A helical minibinder for a cyanobacterial transposase

This site on a Cyanophyceae transposase poses a mixed chemical problem. Its helices and loops place aliphatic and aromatic side chains beside charged groups and exposed backbone, so a binder must cover nonpolar surface while leaving polar atoms access to partners or water. Nothing here is measured in a laboratory: the structures are predicted, and each effect is judged from the modelled interface.

Target sequence: MGAGTKYNVRLTPEQREDLQRVARNGYQSAKMILHARILLMADRAHPEGNWTDLQIAQALSVHSNTVARIRKLFVTGGEERALNRKVRETPPVKPKIAGEKAQRLLELYASQPPKGKDYWSLSLLVSELKARGLVKSICRETVRKVLKEHGIVLSRRKISP

Starting binder, 78 residues: HPPTPEERRAIERMIVILRRMIYQVERELAALRAWYARTEGDEGLADERTYVLFMMVALGHELNDLKFMLRYNQARLQ

Computed backbone of the complex, before any changes:
Amino acid sequence: MGAGTKYNVRLTPEQREDLQRVARNGYQSAKMILHARILLMADRAHPEGNWTDLQIAQALSVHSNTVARIRKLFVTGGEERALNRKVRETPPVKPKIAGEKAQRLLELYASQPPKGKDYWSLSLLVSELKARGLVKSICRETVRKVLKEHGIVLSRRKISP
Amino acid sequence: HPPTPEERRAIERMIVILRRMIYQVERELAALRAWYARTEGDEGLADERTYVLFMMVALGHELNDLKFMLRYNQARLQ
Repeated sequence: MGAGTKYNVRLTPEQREDLQRVARNGYQSAKMILHARILLMADRAHPEGNWTDLQIAQALSVHSNTVARIRKLFVTGGEERALNRKVRETPPVKPKIAGEKAQRLLELYASQPPKGKDYWSLSLLVSELKARGLVKSICRETVRKVLKEHGIVLSRRKISP
Repeated sequence: HPPTPEERRAIERMIVILRRMIYQVERELAALRAWYARTEGDEGLADERTYVLFMMVALGHELNDLKFMLRYNQARLQ
């Protein structure tokens, strides 16, 4: 609802360069160019950015609600989501994480796997949670259930022969 | 049994595609990780940090799948 100024846009240098390319490219759709310009003006990490929603809306001749929506799309879905017309891929309501173990597991899963491992497995997650002292104990089934509650299913893919 | 020459070329093309996709996802995930680290302890951003964590998890899961698929295809070339 009143989420506009709540979503702070901070572009990486790579994202900023890409958005500048999009904004200057006459072969892009008008909507994509507009969204790129909104993000460039909203960027709190750059001296040419950090404009208010009202300033952006006035400069680009759009409603401030459009600015707020694009901020939200970027923060929740990144550059691809904000430049793409697709509706949200994440839940529309406030997400909740049930408990400290679940939070620590999700943060671990979102981090880079240990050196020598290309990807996470259930066994690796269990061992790393214990090794890093993030939990006293946790079983493989608990890790599987927490991940499944958040839409993640490991090792159940139809990749086998 | 080892792949035929035609199968080998298809597998090699898939490996190229997977590496490009992995690179793109890694760039996006790195940006989110940096934001999440910069905002640690900012209670005014708690809801935003939760949304970003879910996006990091979703991208991390996609990356996990892509890397598994890359290893699977690389093994078929041996």

The binder's second helix supplies most of the initial contacts, running from target Lys94 past Leu106 and Tyr109 to Asp118 and Tyr119. Its first helix adds Arg33 and Tyr36. Each mutant is made from, and compared with, the current lead, initially the starting design. All substitutions are in the binder.

The first mutant combines Ala31→Tyr, Tyr51→Ser and Met56→Lys, and the calculation is indifferent to it. Ser51 hydrogen-bonds to target Lys94, where the tyrosine used to rest. Lys56 lies against target Ala110 as methionine does, plausibly using its hydrocarbon stem. Position 31 has no consistent contact.

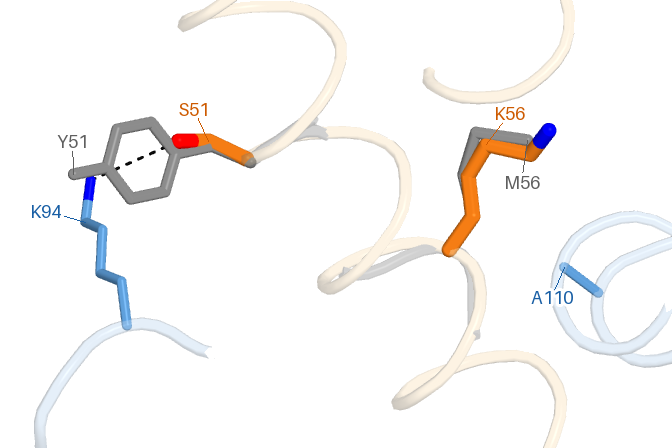
Tyr51→Ser and Met56→Lys with target Lys94 and Ala110, with old side chains gray, new ones orange and target residues blue. Dashes in these pictures mark polar contacts in a single prediction; a bond that most other predictions lack is treated as absent in the text.

With Arg38→Tyr and Phe68→Val, the modelled interface holds level. Position 38 stays out of contact, and the short valine no longer reaches target Tyr119, suggesting that this aromatic pairing is dispensable here.

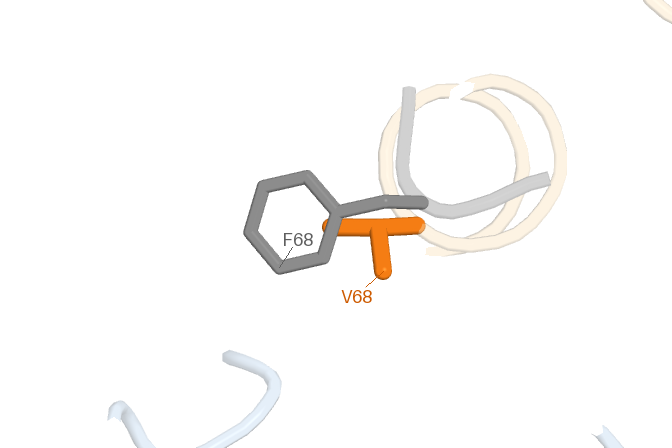
Phe68→Val, with no target residue near enough to draw.

Glu28→Asn with Leu53→Lys is strongly disfavored, and the model cannot place the binder reliably. In the lead, Glu28 has no steady partner, while Leu53 sits against target Leu106 and Glu107. A charge beside that target leucine may be costly, although the two substitutions are not separated.

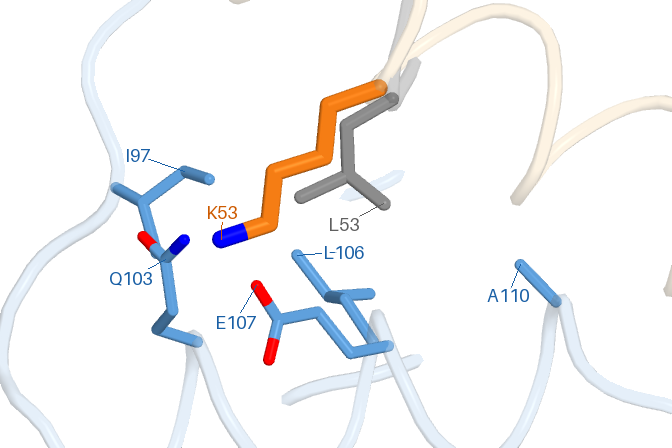
Leu53→Lys overlaid on the lead's pose, near target Ile97, Leu106 and Glu107.

Leu53→Ile alone makes the modelled interface deteriorate, again leaving the binding position uncertain. Isoleucine is just as nonpolar but branches closer to the backbone and suits helices less well. Leucine's shape therefore seems to matter beside target Leu106.

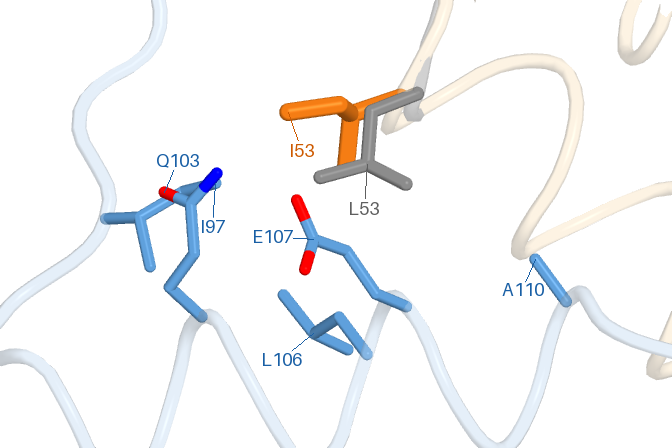
Leu53→Ile overlaid on the lead's pose, near target Ile97, Leu106 and Glu107.

Glu28→Ile makes no real difference to the calculation. The binder shifts, and the new side chain on the first helix meets target Arg37, but the added contact brings no predicted advantage.

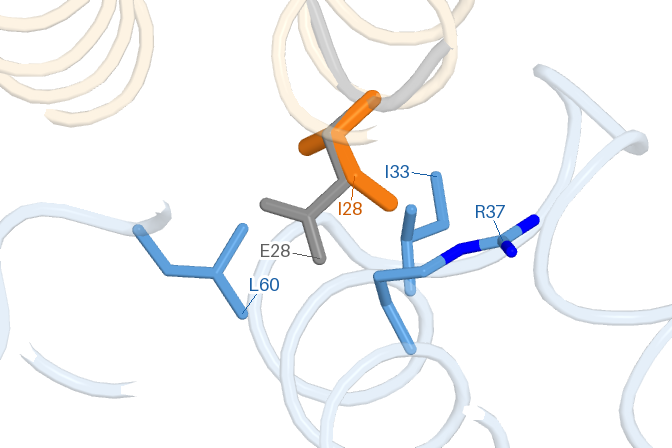
Glu28→Ile with target Ile33, Arg37 and Leu60.

Arg38→Ala, Asn64→Glu and Phe68→Gln together come out even with the lead. Glu64 keeps asparagine's hydrogen bond to the backbone of target Trp120, adds one to target Tyr109 and forms a salt bridge with target Arg157. Gln68 leaves target Tyr119 for Arg157 and the Lys158 backbone, while Ala38 has no partner. Binder His61 loses its bond to Tyr109, so gains and losses may cancel.

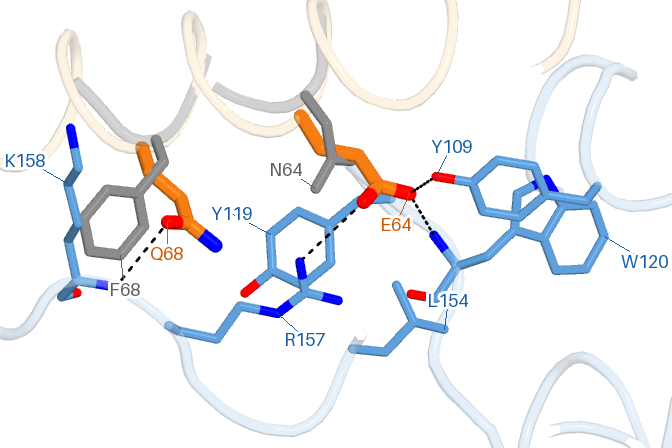
Asn64→Glu and Phe68→Gln with target Tyr109, Tyr119, Trp120, Arg157 and Lys158.

For Arg38→Ala, Glu48→Pro and Leu53→His, the modelled interface deteriorates sharply, and no dependable arrangement emerges. Of the original residues, only Leu53 holds a steady target contact. A polar ring may fit poorly against target Leu106, but proline could also disturb the second helix.

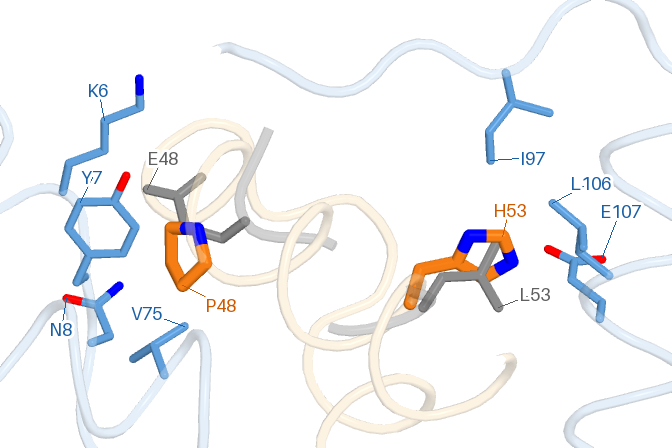
Leu53→His and Glu48→Pro overlaid on the lead's pose, with target Lys6, Tyr7, Ile97, Leu106 and Glu107.

Pairing Glu28→Lys with Tyr36→Phe is neutral in the calculation. Without its hydroxyl, residue 36 cannot hydrogen-bond to target Glu107, though the ring still leans on it. Lys28 finds no lasting partner, and a new salt bridge between binder Asp47 and target Lys94 may compensate for the lost bond.

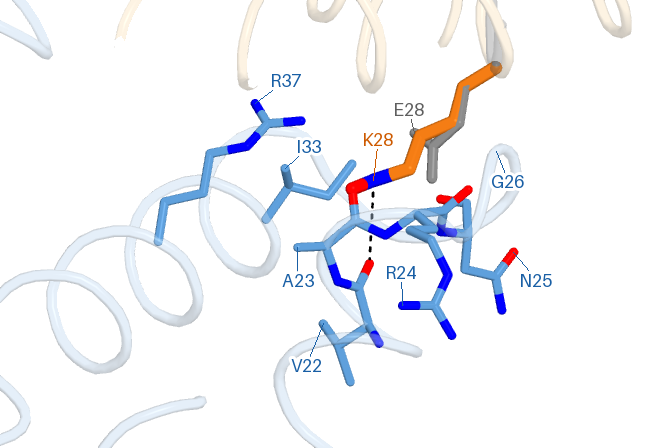
Glu28→Lys with target Arg24, Asn25, Ile33 and Arg37.

Arg76→Met is favored by the calculation and becomes the current lead. Neither residue, near the end of the second helix, touches the target consistently, so local contacts do not explain the gain. The binder does resettle: its Asp47 pairs with target Lys94, Asn64 meets target Tyr109 as Val57 leaves it, and Arg71 reaches target Tyr119.

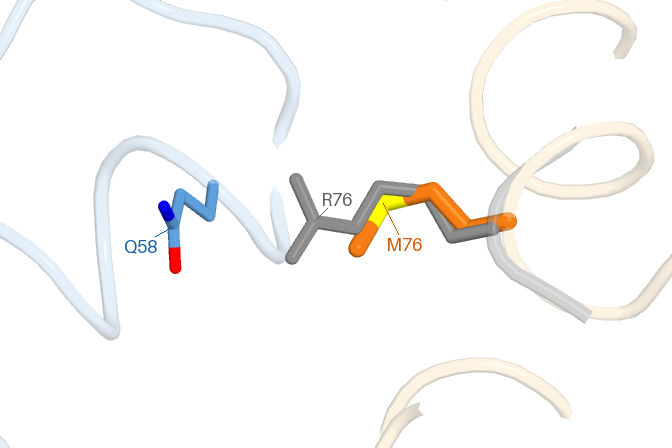
Arg76→Met with target Gln58.

The mutant carrying Met14→Tyr, Arg20→Lys and Tyr72→Arg is disfavored. Tyr14 gains contact with target Ala59, including a hydrogen bond to its backbone, and Lys20 stays clear. Arg72 gives up the tyrosine's faint contacts with target Gln58, Lys158 and Ile159. A positive charge near that lysine may be unwelcome, but the cause is not isolated.

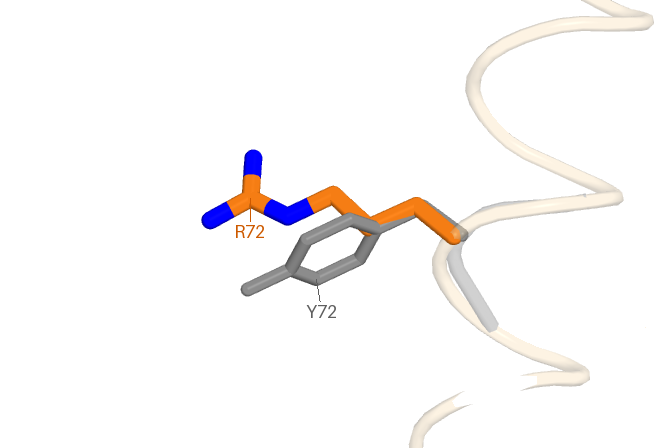
Tyr72→Arg, with no target residue within drawing range.

With Phe54→Leu, Val57→Leu and Gly60→Gln, the modelled interface improves, and all three are carried forward. Leu54 keeps only target Pro95 from the phenylalanine's broad footprint, while binder Leu53 gains target Ile97. Leu57 extends beyond target Leu106 and Ile152 to Tyr109 and Ala110. Gln60 covers target Tyr109, Ala110 and Trp120, where glycine only grazed Tyr109. Fuller packing and a steadier helix without glycine are plausible reasons, though the credit belongs to the set.

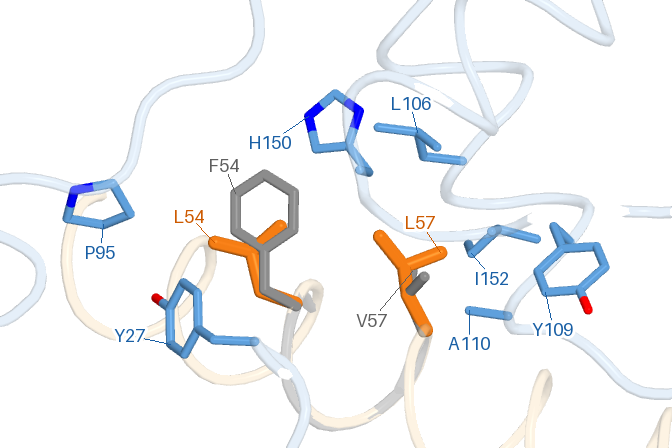
Phe54→Leu and Val57→Leu with target Pro95, Leu106, Tyr109, Ala110, His150 and Ile152.

Tyr51→Arg leaves the prediction essentially unchanged. The side chain trades its contact with target Pro95 for packing and a hydrogen bond at target Tyr27, so this position appears able to use different partners.

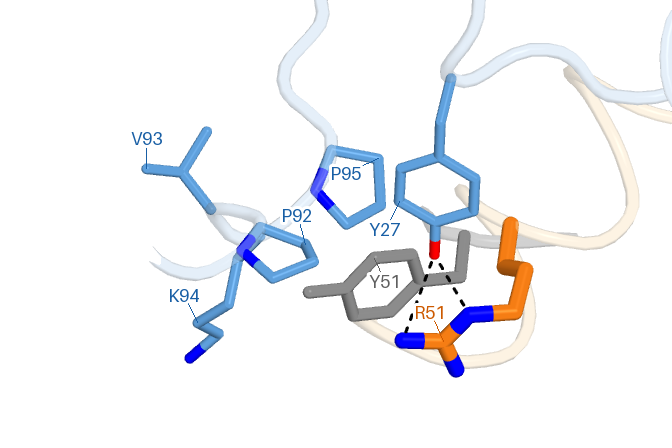
Tyr51→Arg with target Tyr27, Lys94 and Pro95.

The calculation heavily disfavors Leu53→Ile combined with Met55→Ile and Phe68→Lys. Ile53 still touches target Ile97 and Glu107 and adds Leu106, while position 55 has no steady partner. Lys68 keeps target Tyr119 and Ile159 but loses Arg157, whose salt bridge with binder Asp65 also disappears. Charge repulsion there may compound the penalty already seen for isoleucine at 53.

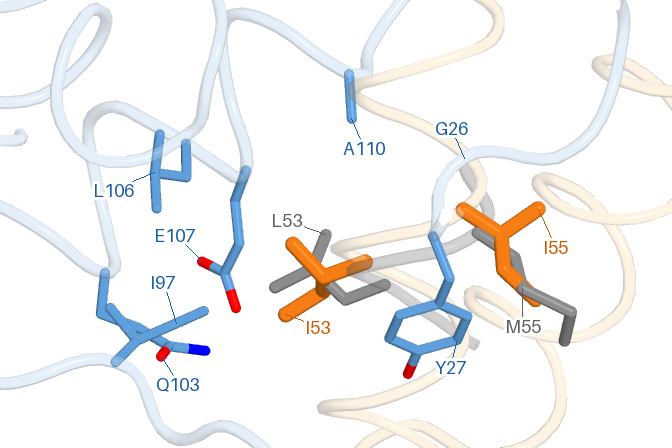
Leu53→Ile and Met55→Ile with target Tyr27, Ile97, Leu106 and Glu107.

Arg20→Lys by itself has no appreciable computed effect. It preserves the charge and only brushes target Glu48. This suggests that the earlier decline involving Lys20 comes from the accompanying substitutions at 14 or 72.

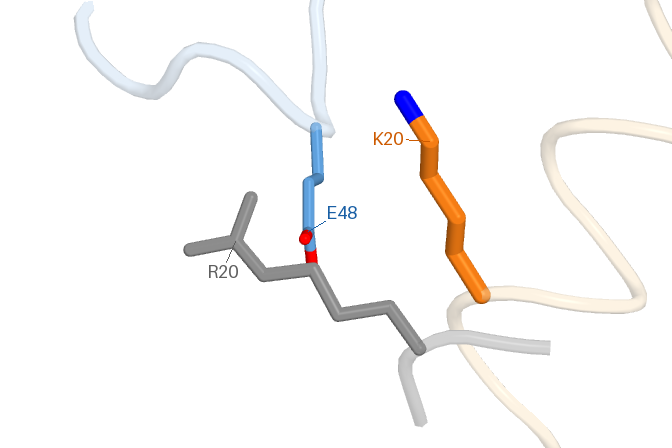
Arg20→Lys with target Glu48.

Trp35→Glu with Gln60→Ala improves the modelled interface and gives a new lead. Position 35 makes no steady contact in either form. Ala60 releases target Trp120 but stays against Tyr109 and Ala110. Binder Asn64 regains target Tyr109 and Arg71 regains target Tyr119, while Leu57 loses Ala110. A small, helix-favoring residue may seat the helix better, although Glu35 could contribute indirectly.

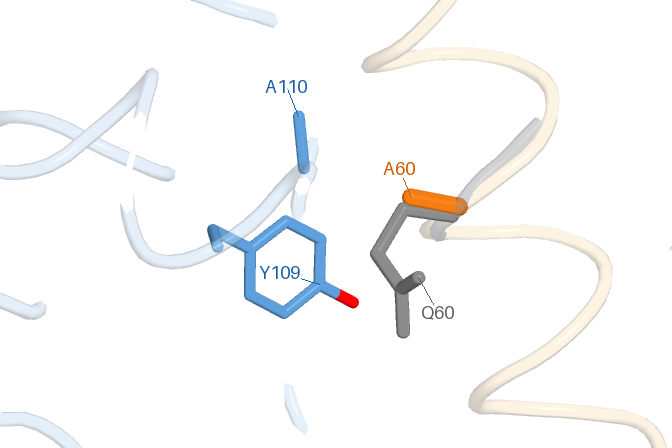
Gln60→Ala with target Tyr109 and Ala110.

Leu57→Val with Asn64→Gln is neither favored nor disfavored. Valine retains target Leu106, Tyr109 and Ile152. The longer Gln64 loses the bond to the target's Trp120 backbone and bonds to Tyr109 instead, an apparently even exchange.

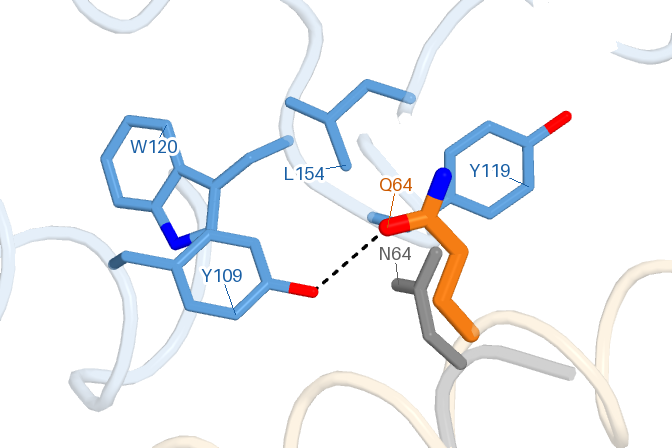
Asn64→Gln with target Tyr109, Tyr119, Trp120 and Leu154.

Leu57→Val alone also matches the lead in the calculation. Valine keeps target Leu106 and Ile152 but loses Tyr109, so leucine's extra reach seems unnecessary in this background.

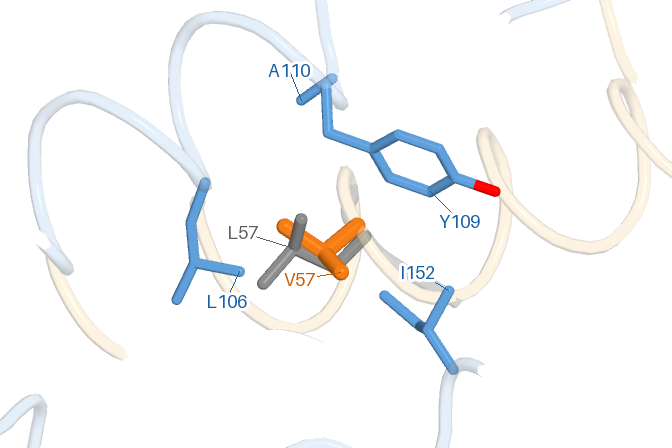
Leu57→Val with target Leu106, Tyr109, Ala110 and Ile152.

The best design overall carries Trp35→Glu, Phe54→Leu, Val57→Leu, Gly60→Ala and Arg76→Met. Its interface is confidently predicted and strongly favored over the starting one.

Final sequence: HPPTPEERRAIERMIVILRRMIYQVERELAALRAEYARTEGDEGLADERTYVLLMMLALAHELNDLKFMLRYNQAMLQ

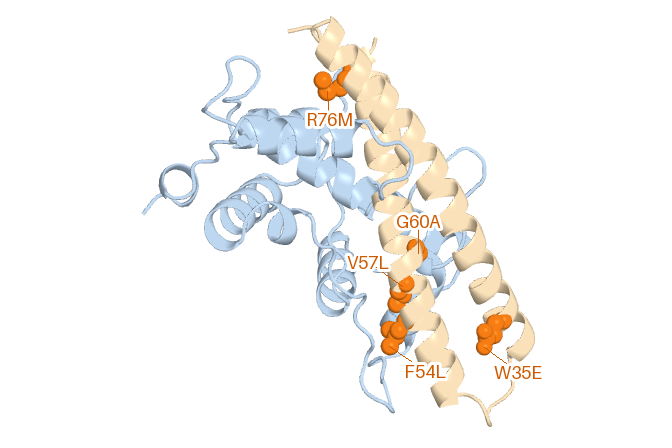
The final complex, with the target pale blue, the binder pale orange and side chains that differ from the start as orange spheres.

Against this target, the predictions favor a nonpolar stripe along the binder's second helix. Leucine at 53, against target Ile97, Leu106 and Glu107, is the clearest preference. Leucine or valine serves at 57, beside target Leu106 and Ile152. Leucine at 54, on target Pro95, and alanine at 60, on target Tyr109 and Ala110, belong to favored combinations. Methionine is preferred to arginine at 76, apparently indirectly.

Polar contacts frame this stripe. Binder Arg33 bonds to the target backbone at Ala110 and Ser111, His61 bonds to target Tyr109, and Arg71 pairs with target Asp118, though none of the three is tested by substitution. Position 64 accepts asparagine, glutamate or glutamine, each finding a hydrogen bond, and positions 28 and 51 tolerate varied chemistry.

The predictions argue most clearly against replacing Leu53, even with isoleucine. With less certainty, they discourage proline at 48, tyrosine at 14, and positive charges at 68 or 72 near the target's Arg157 and Lys158, all seen only in disfavored combinations.